# Designing a minibinder against peptide deformylase

A cysteine is the landmark of this site: in peptide deformylases it helps hold the metal that removes the formyl group from new proteins. Our target is the enzyme from Candidatus Uhrbacteria, possibly just one domain of it, and our binder has 81 residues.

Target sequence: MILPIVTIPAALLRQQTKPLTKQELARKETQQLIDDMLETMPASHGIGLAAPQVNHSVRLTVIATDRKPLVVVNARIMQTSKDMENDEEGCLSIPGVYGTIPRHARIRVTFLDRKGKKITLRAQGLLARVFQHEIDHLDGILFVDRTNKFSTPITEEQRRTFVAHKNHNS

Starting binder: MSREERVRRLLEILRPIYEKVQRGEGNEEQREYFLSAVKEFLRENPGATSFEVIEALRELKERLGKSRIDFVDVLLRGMPY

Modelled complex:
């Protein structure tokens, strides 16, 4: 099923997500949510999707790759490079807005796959950027919190909304 | 339109862009044309997905060889998350 995308100023986008136990991950409802997110991400033309963006406050994201998408449960960044890269980001929950955000060039991340198997991954480039963006979602952080450099025109109403959303829900 | 037909249409749209780069004519302009063509196709075809674009690009790579421009990377960097 393709799920509706939650957009600002929805309060759920600012919540800290709850980690899933292996028992909760094995539930039919959780596996269905994973399948729905794997369908919703490409249908929304996204390359990352966090569960809060589909109205679920759980520590779950899916990430597109040039091969199979990753299912990423309870992600935690273990290590980051000192060097940073600036690049453009957009967010399915903030339609039409793009900005330049510094991210760590390389990360080491640990997570569970959908079967509860522990994965440790060293990511760089775009994959590292998308992981950091999605993990921010899981912590209630939006990319507009991390930049003032927008490559798209932003109305004064949008700017006030970003500030109000961060202040009222953080 | 079926998934197979959408991928076939993507191949038709993307092949000239890919071939132009193979001939050494590609740079920032071809990246922009590629993204514009893809975004237009996705907008005009509600059932289409970025994974179908990746499939088409993979087929072009298999048929025509590696491109100087990593179009999968260009695609992914042009999409939201």
């Amino acid at each position: 099923m393709i799920l509706p995308i939650v957009t600002i100023p929805a309060a759920l986008l600012r919540q800290q997500t709850k980690p899933l136990t292996k028992q909760e991950l094995a539930r039919k409802e959780t596996q269905q949510l994973i399948d729905d997110m794997l369908e919703t991400m490409p249908a929304s033309h996204g390359i990352g999707l966090a569960a809060p963006q589909v109205n679920h406050s759980v520590r779950l994201t899916v990430i597109a790759t040039d091969r199979k998408p990753l299912v990423v449960v309870n992600a935690r960044i273990m290590q980051t490079s000192k060097d940073m890269e600036n690049d453009e980001e957009g967010c399915l929950s903030i339609p039409g807005v793009y900005g330049t955000i510094p991210r760590h060039a390389r990360i080491r991340v640990t997570f569970l796959d959908r079967k509860g198997k522990k994965i440790t991954l060293r990511a760089q480039g775009l994959l590292a950027r998308v992981f950091q963006h999605e993990i921010d979602h899981l912590d209630g952080i939006l990319f507009v919190d991390r930049t003032n450099k927008f490559s798209t025109p932003i109305t004064e109403e949008q700017r006030r909304t970003f500030v109000a959303h961060k202040n009222h829900n953080s | 339109m079926s998934r197979e037909e959408r991928v076939r249409r993507l191949l038709e749209i993307l092949r000239p862009i890919y071939e132009k780069v193979q001939r050494g004519e590609g740079n920032e302009e071809q990246r922009e044309y590629f993204l514009s063509a893809v975004k237009e196709f996705l907008r005009e075809n509600p059932g289409a997905t970025s994974f179908e674009v990746i499939e088409a690009l993979r087929e072009l790579k298999e048929r025509l060889g590696k491109s100087r421009i990593d179009f999968v990377d260009v695609l992914l960097r042009g999409m939201p998350y």

All structures here are generated by a model, and all binding effects are predicted from them rather than measured.

At the start, the binder's second and third helices face the target around P42 and H45, while its tail reaches the landmark cysteine, C91. Each variant is built on the best design so far, the incumbent, and compared with it.

## L76M

Carrying L76M, the binder is predicted to bind better than the incumbent. In the binder's closing loop, leucine rests against target I47. Methionine keeps that contact and also reaches target A64 and T65, probably because its unbranched chain is longer and more flexible. The swap is carried forward.

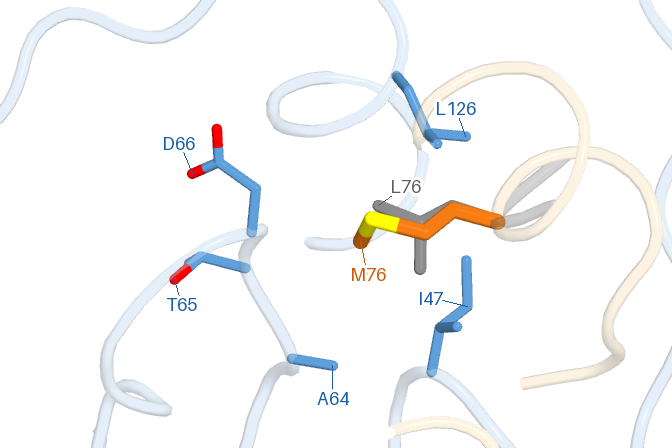
L76M beside target I47, A64 and T65, with the old side chain gray, the new one orange and target residues blue. The close-ups each come from a single predicted structure, whose polar contacts are dashed; a bond that most other predictions lack is treated as absent in the text.

## L42F

Set against the incumbent, L42F outperforms it in the model. Both side chains, on the binder's second helix, lie against target H45, but an aromatic ring offers the histidine a broader face. The backbones of binder A48 and S50 also gain hydrogen bonds to target H45 and P42, respectively, suggesting that this whole stretch seats better. F42 stays.

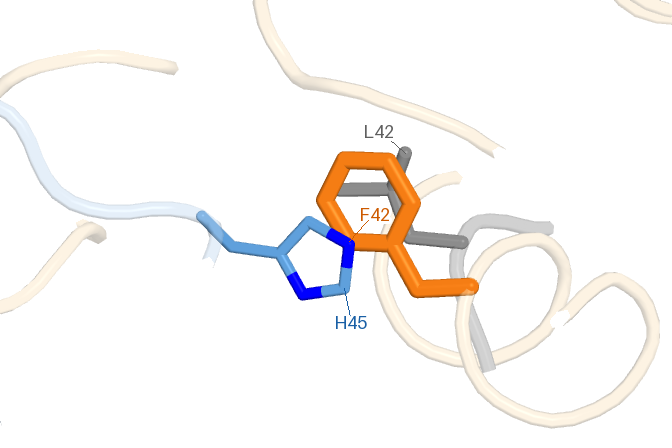
L42F next to target H45.

## S50T

Introducing S50T increases the predicted affinity. This residue in the binder's third helix keeps its backbone hydrogen bond with target P42 and now also packs against target H45. Threonine's extra methyl group plausibly supplies that surface without sacrificing the hydroxyl. T50 joins the incumbent.

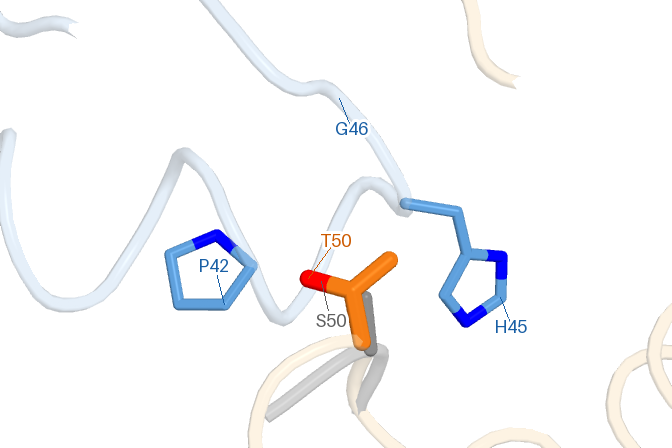
S50T with target P42, H45 and G46.

## R77D

With R77D, the binder is expected to bind far worse. In its closing loop, R77 forms a salt bridge with target D87 and leans on target L126. Aspartate loses the bridge and only grazes the leucine, and its negative charge is probably unwelcome near D87. R77 is retained.

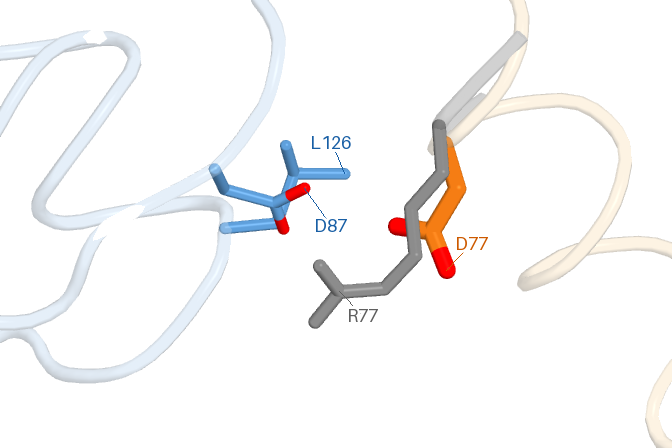
R77D near target D87 and L126.

## R3K

The R3K variant roughly matches the incumbent in the predictions. Neither side chain makes lasting contact with the target from this spot on the binder's first helix, and the charge is conserved. The swap is not adopted.

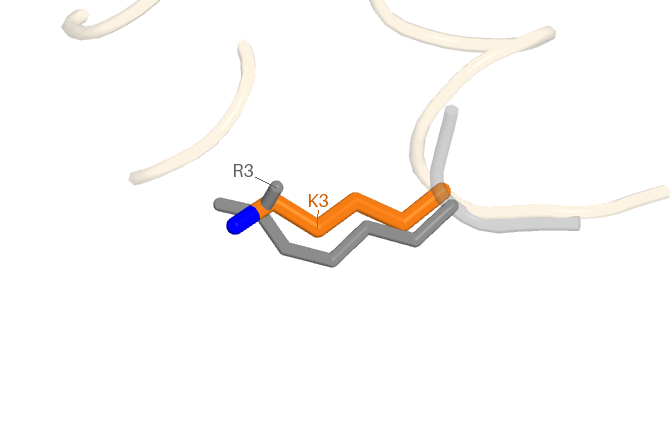
R3K, with no target residue near enough to draw.

## K20A

Introducing K20A leaves the computed affinity about the same. This first-helix position is off the interface with either residue. Binder M76 picks up a contact with target L126, to no evident benefit, and K20 remains.

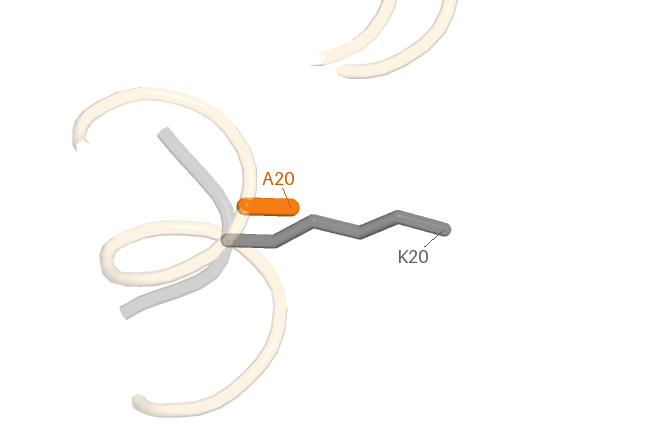
K20A, with no target residue in drawing range.

## R68Q

Carrying R68Q, the binder is predicted to bind much like the incumbent. Neither arginine nor glutamine engages the target steadily from this binder loop, so the charge appears dispensable. Binder M76 again meets target L126. The incumbent is unchanged.

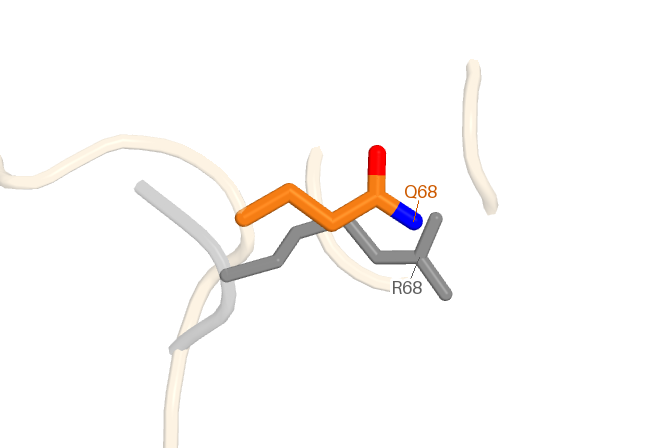
R68Q, with no target residue close enough to show.

## R77F

The R77F variant underperforms the incumbent in the model. Phenylalanine lies against target D87 and L126, both of arginine's partners, but cannot form the salt bridge. Filling the space is apparently no substitute for pairing the charges, and the swap is dropped.

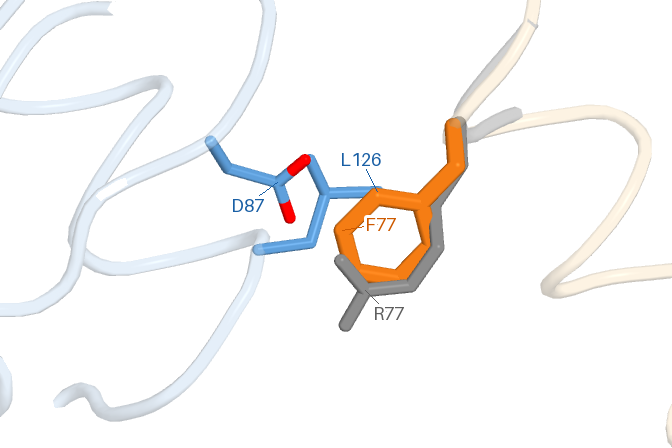
R77F beside target D87 and L126.

## F42P

Introducing F42P sharply decreases the predicted affinity. Proline scarcely reaches target H45, and the backbone hydrogen bonds from binder A48 and T50 disappear. Binder F51 gains some packing, but binder R58 ends up near the like charge of target R67. Proline removes the aromatic face and may also distort the helix. F42 is kept.

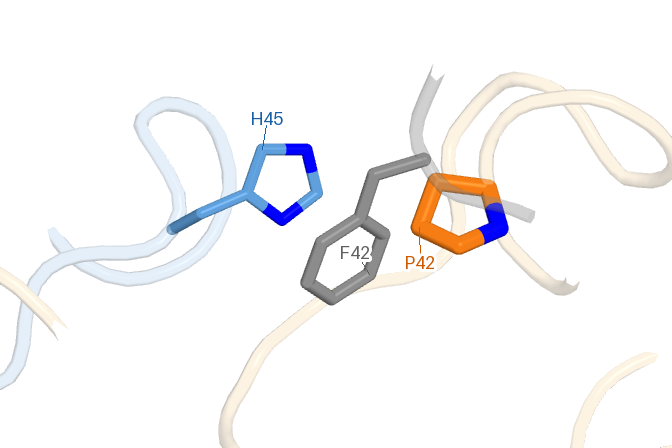
F42P next to target H45.

## R77Q

With R77Q, the binder is expected to bind worse. Glutamine is polar but neutral: the salt bridge to target D87 goes, and target L126 is only brushed. The substitutions at this position fit a charge explanation, with neutral residues costly and a negative one costlier still. R77 stays.

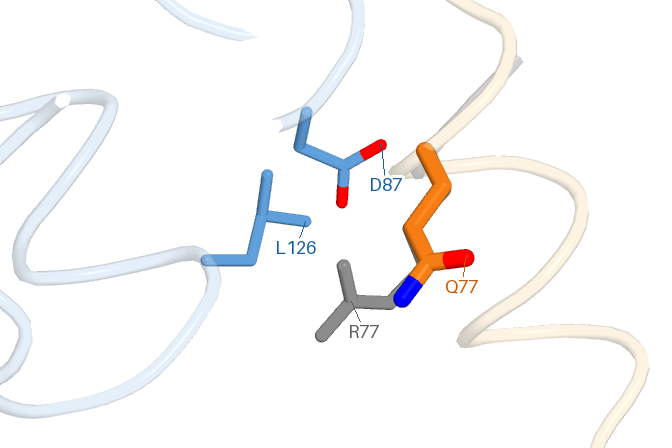
R77Q near target D87 and L126.

## F42L, T50I and R58N

Together, F42L, T50I and R58N underperform the incumbent in the predictions. Leucine still meets target H45, but binder A48 loses its hydrogen bond there. Isoleucine gives up threonine's backbone bond with target P42 and only skims target G46, I47 and A64. In the third helix, the shorter asparagine loses arginine's hydrogen bond to the backbone of target D66.

The earlier gain from L42F makes its reversal a suspect, but we cannot apportion the loss. None of these swaps is kept.

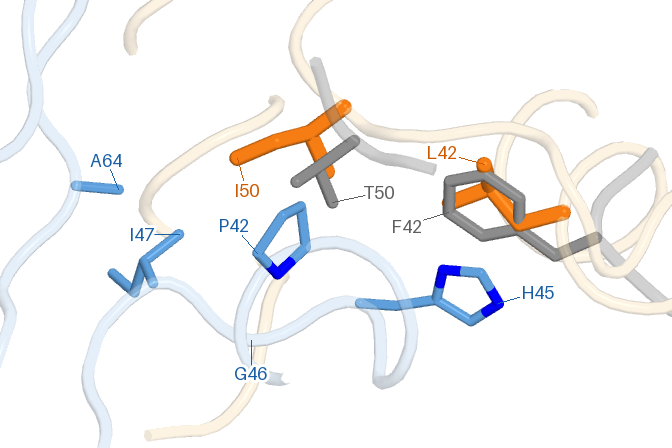
T50I and F42L with target P42, H45, G46, I47 and A64.

## T50D, F51W and P80H

Introducing T50D, F51W and P80H greatly lowers the predicted affinity. The model cannot place this variant reliably, so there are no new contacts to interpret. In the incumbent, T50 and F51 engage target P42, while P80 in the tail bonds to the backbone of target I47 and nestles against target G90, C91 and L92. Added charge, added bulk or a looser tail could each be responsible. The set is discarded.

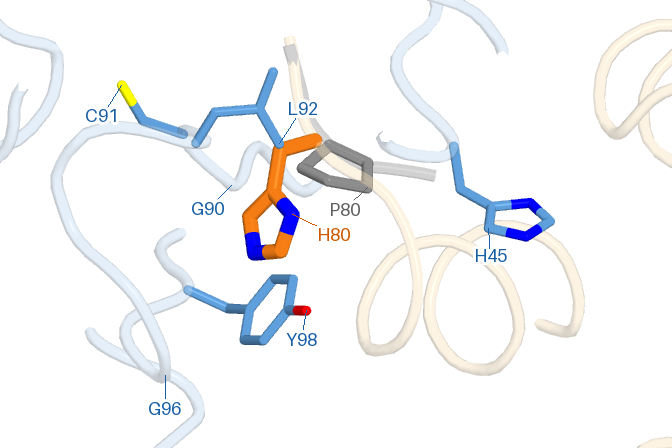
P80H with target H45, G90, C91, L92 and Y98.

## Y81W

Carrying Y81W, the binder is predicted to bind worse. Its last residue occupies a pocket lined by target I47, G48, E89, R129, V130 and H133. Tryptophan keeps its backbone bonds to target Q53 and G90, but trades contact with G48 for target L126, and binder P80 loses touch with G90. The larger ring probably sits differently in the pocket. Y81 remains.

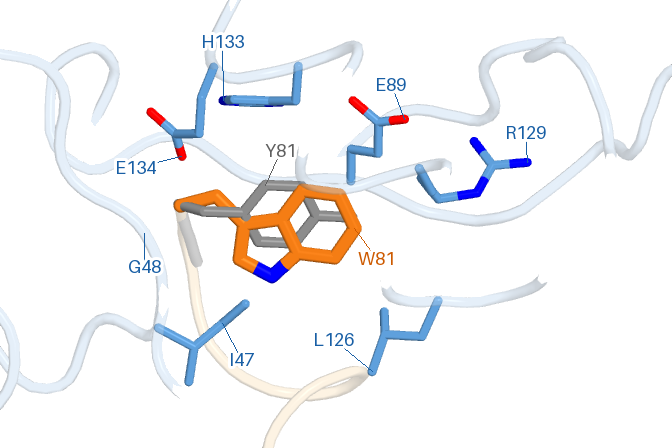
Y81W among target I47, G48, E89, L126, R129 and H133.

## F51V

The F51V variant about matches the incumbent in the model. From the binder's third helix, phenylalanine touches target P42 and P69, whereas valine reaches only P42. The P69 contact therefore seems to add little. With no gain, F51 stays.

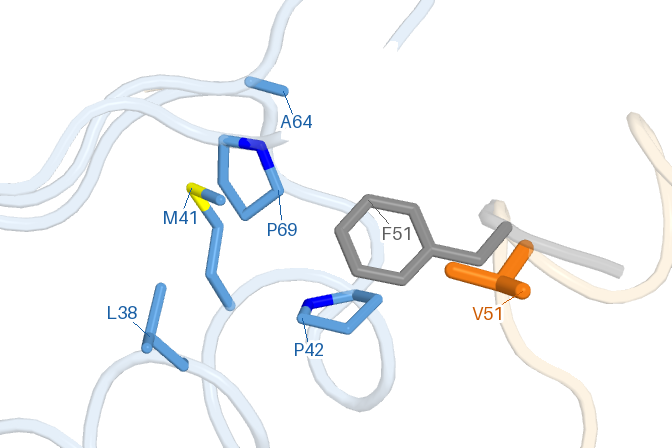
F51V with target M41, P42 and P69.

## F42H

Introducing F42H strongly reduces the computed affinity. Histidine still lies against target H45, yet the backbone hydrogen bonds from binder A48 and T50 vanish, as they do with proline. A ring alone is apparently insufficient, and the size and nonpolar character of phenylalanine may be what seats the neighboring loop. The swap is rejected.

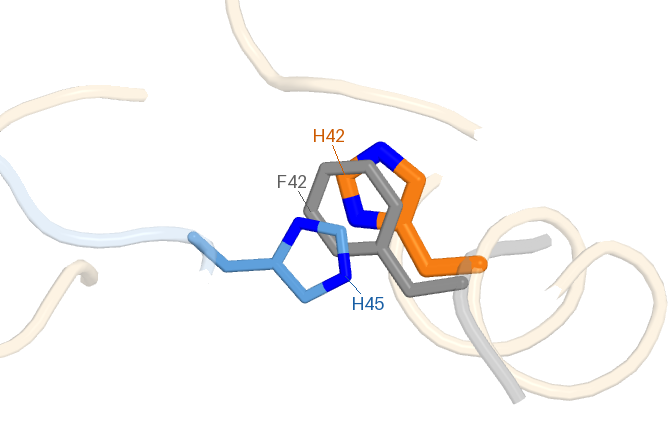
F42H next to target H45.

## L11R, N27L and K39R

With L11R, N27L and K39R, the binder is expected to bind better. Positions 11 and 27, in its first and second helices, make no steady target contact before or after. R39, also in the second helix, just grazes target Y98, which lysine does not steadily reach.

Elsewhere, binder T50 gains a hydrogen bond to the backbone of target G46, and binder F51 and I54 settle against target M41 and D66, respectively. Binder M76, however, lets go of target I47 and A64. The swapped residues' own contacts do not explain the gain, and none can be credited alone. All three are carried forward.

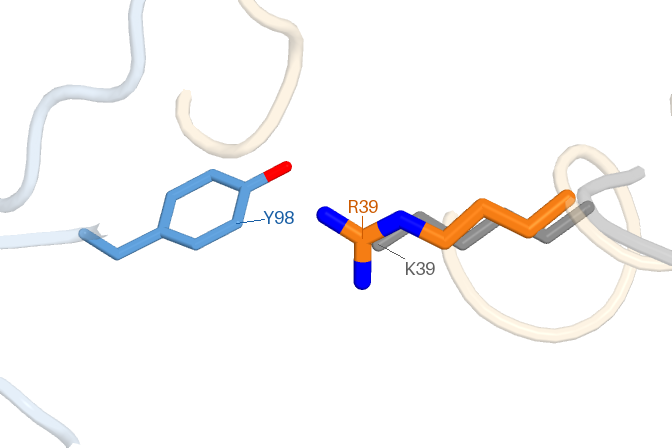
K39R near target Y98.

## M79A

The M79A variant falls far short of the incumbent in the predictions. Both residues touch target I47 from the binder's tail, though alanine offers much less nonpolar surface. Binder T50 loses its bond to target G46 and binder K61 its salt bridge with target D66, while binder M76 regains packing. Methionine's bulk may brace the tail, but the contacts do not fully explain so large a drop. M79 is retained.

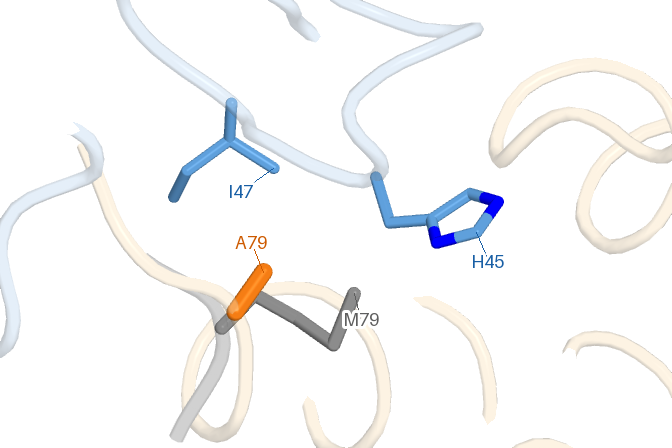
M79A with target H45 and I47.

## Y81F

Introducing Y81F decreases the predicted affinity. Phenylalanine keeps the backbone bond with target G90 but loses those with target L92 and H133, and the same T50 and K61 interactions lapse as with M79A. Like tryptophan, it leaves target G48 and meets L126. Tyrosine's hydroxyl shows no steady hydrogen bond of its own, so its advantage may lie in how it positions the ring. Y81 stays.

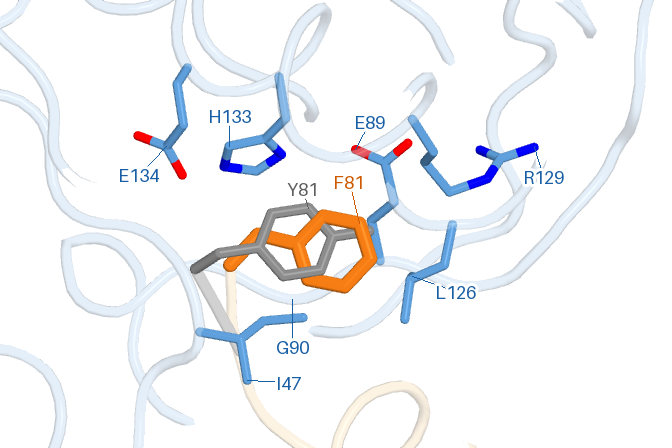
Y81F among target I47, E89, G90, L126, R129 and H133.

## The resulting design

The best design carries L11R, N27L, K39R, L42F, S50T and L76M. It is predicted to bind far better than the starting binder, with a confidently modelled interface.

Final binder: MSREERVRRLREILRPIYEKVQRGEGLEEQREYFLSAVREFFRENPGATTFEVIEALRELKERLGKSRIDFVDVLMRGMPY

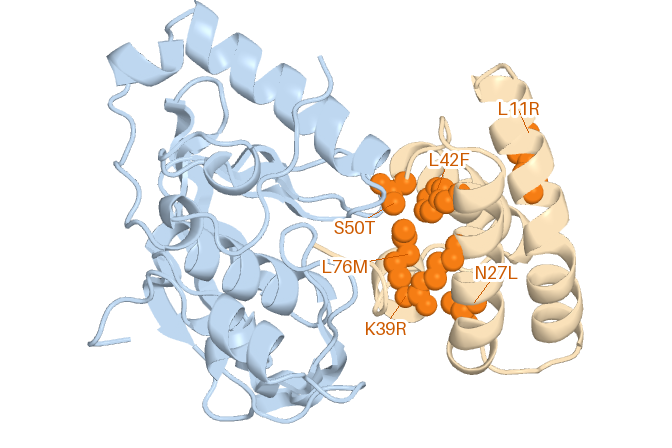
The whole final complex, with the target pale blue, the binder pale orange and side chains that differ from the start as orange spheres.

## What this target wants

The predictions favor a tail anchored in the pocket beside target C91. They prefer tyrosine at binder position 81, a substantial nonpolar side chain such as methionine at 79 against target I47, and arginine at 77 to pair with target D87. Binder P80 adds a backbone bond with I47, although it is never varied alone.

Around target P42 and H45, they favor phenylalanine at binder position 42 and threonine at 50, along with the nearby backbone hydrogen bonds. Methionine beats leucine at 76, though its contacts do not persist in the final model. Binder position 51 tolerates valine, and positions 3, 20 and 68 accept the swaps tried.

The predictions argue against neutral or, especially, acidic residues at binder position 77, proline or histidine at 42, alanine at 79, and tryptophan or phenylalanine at 81.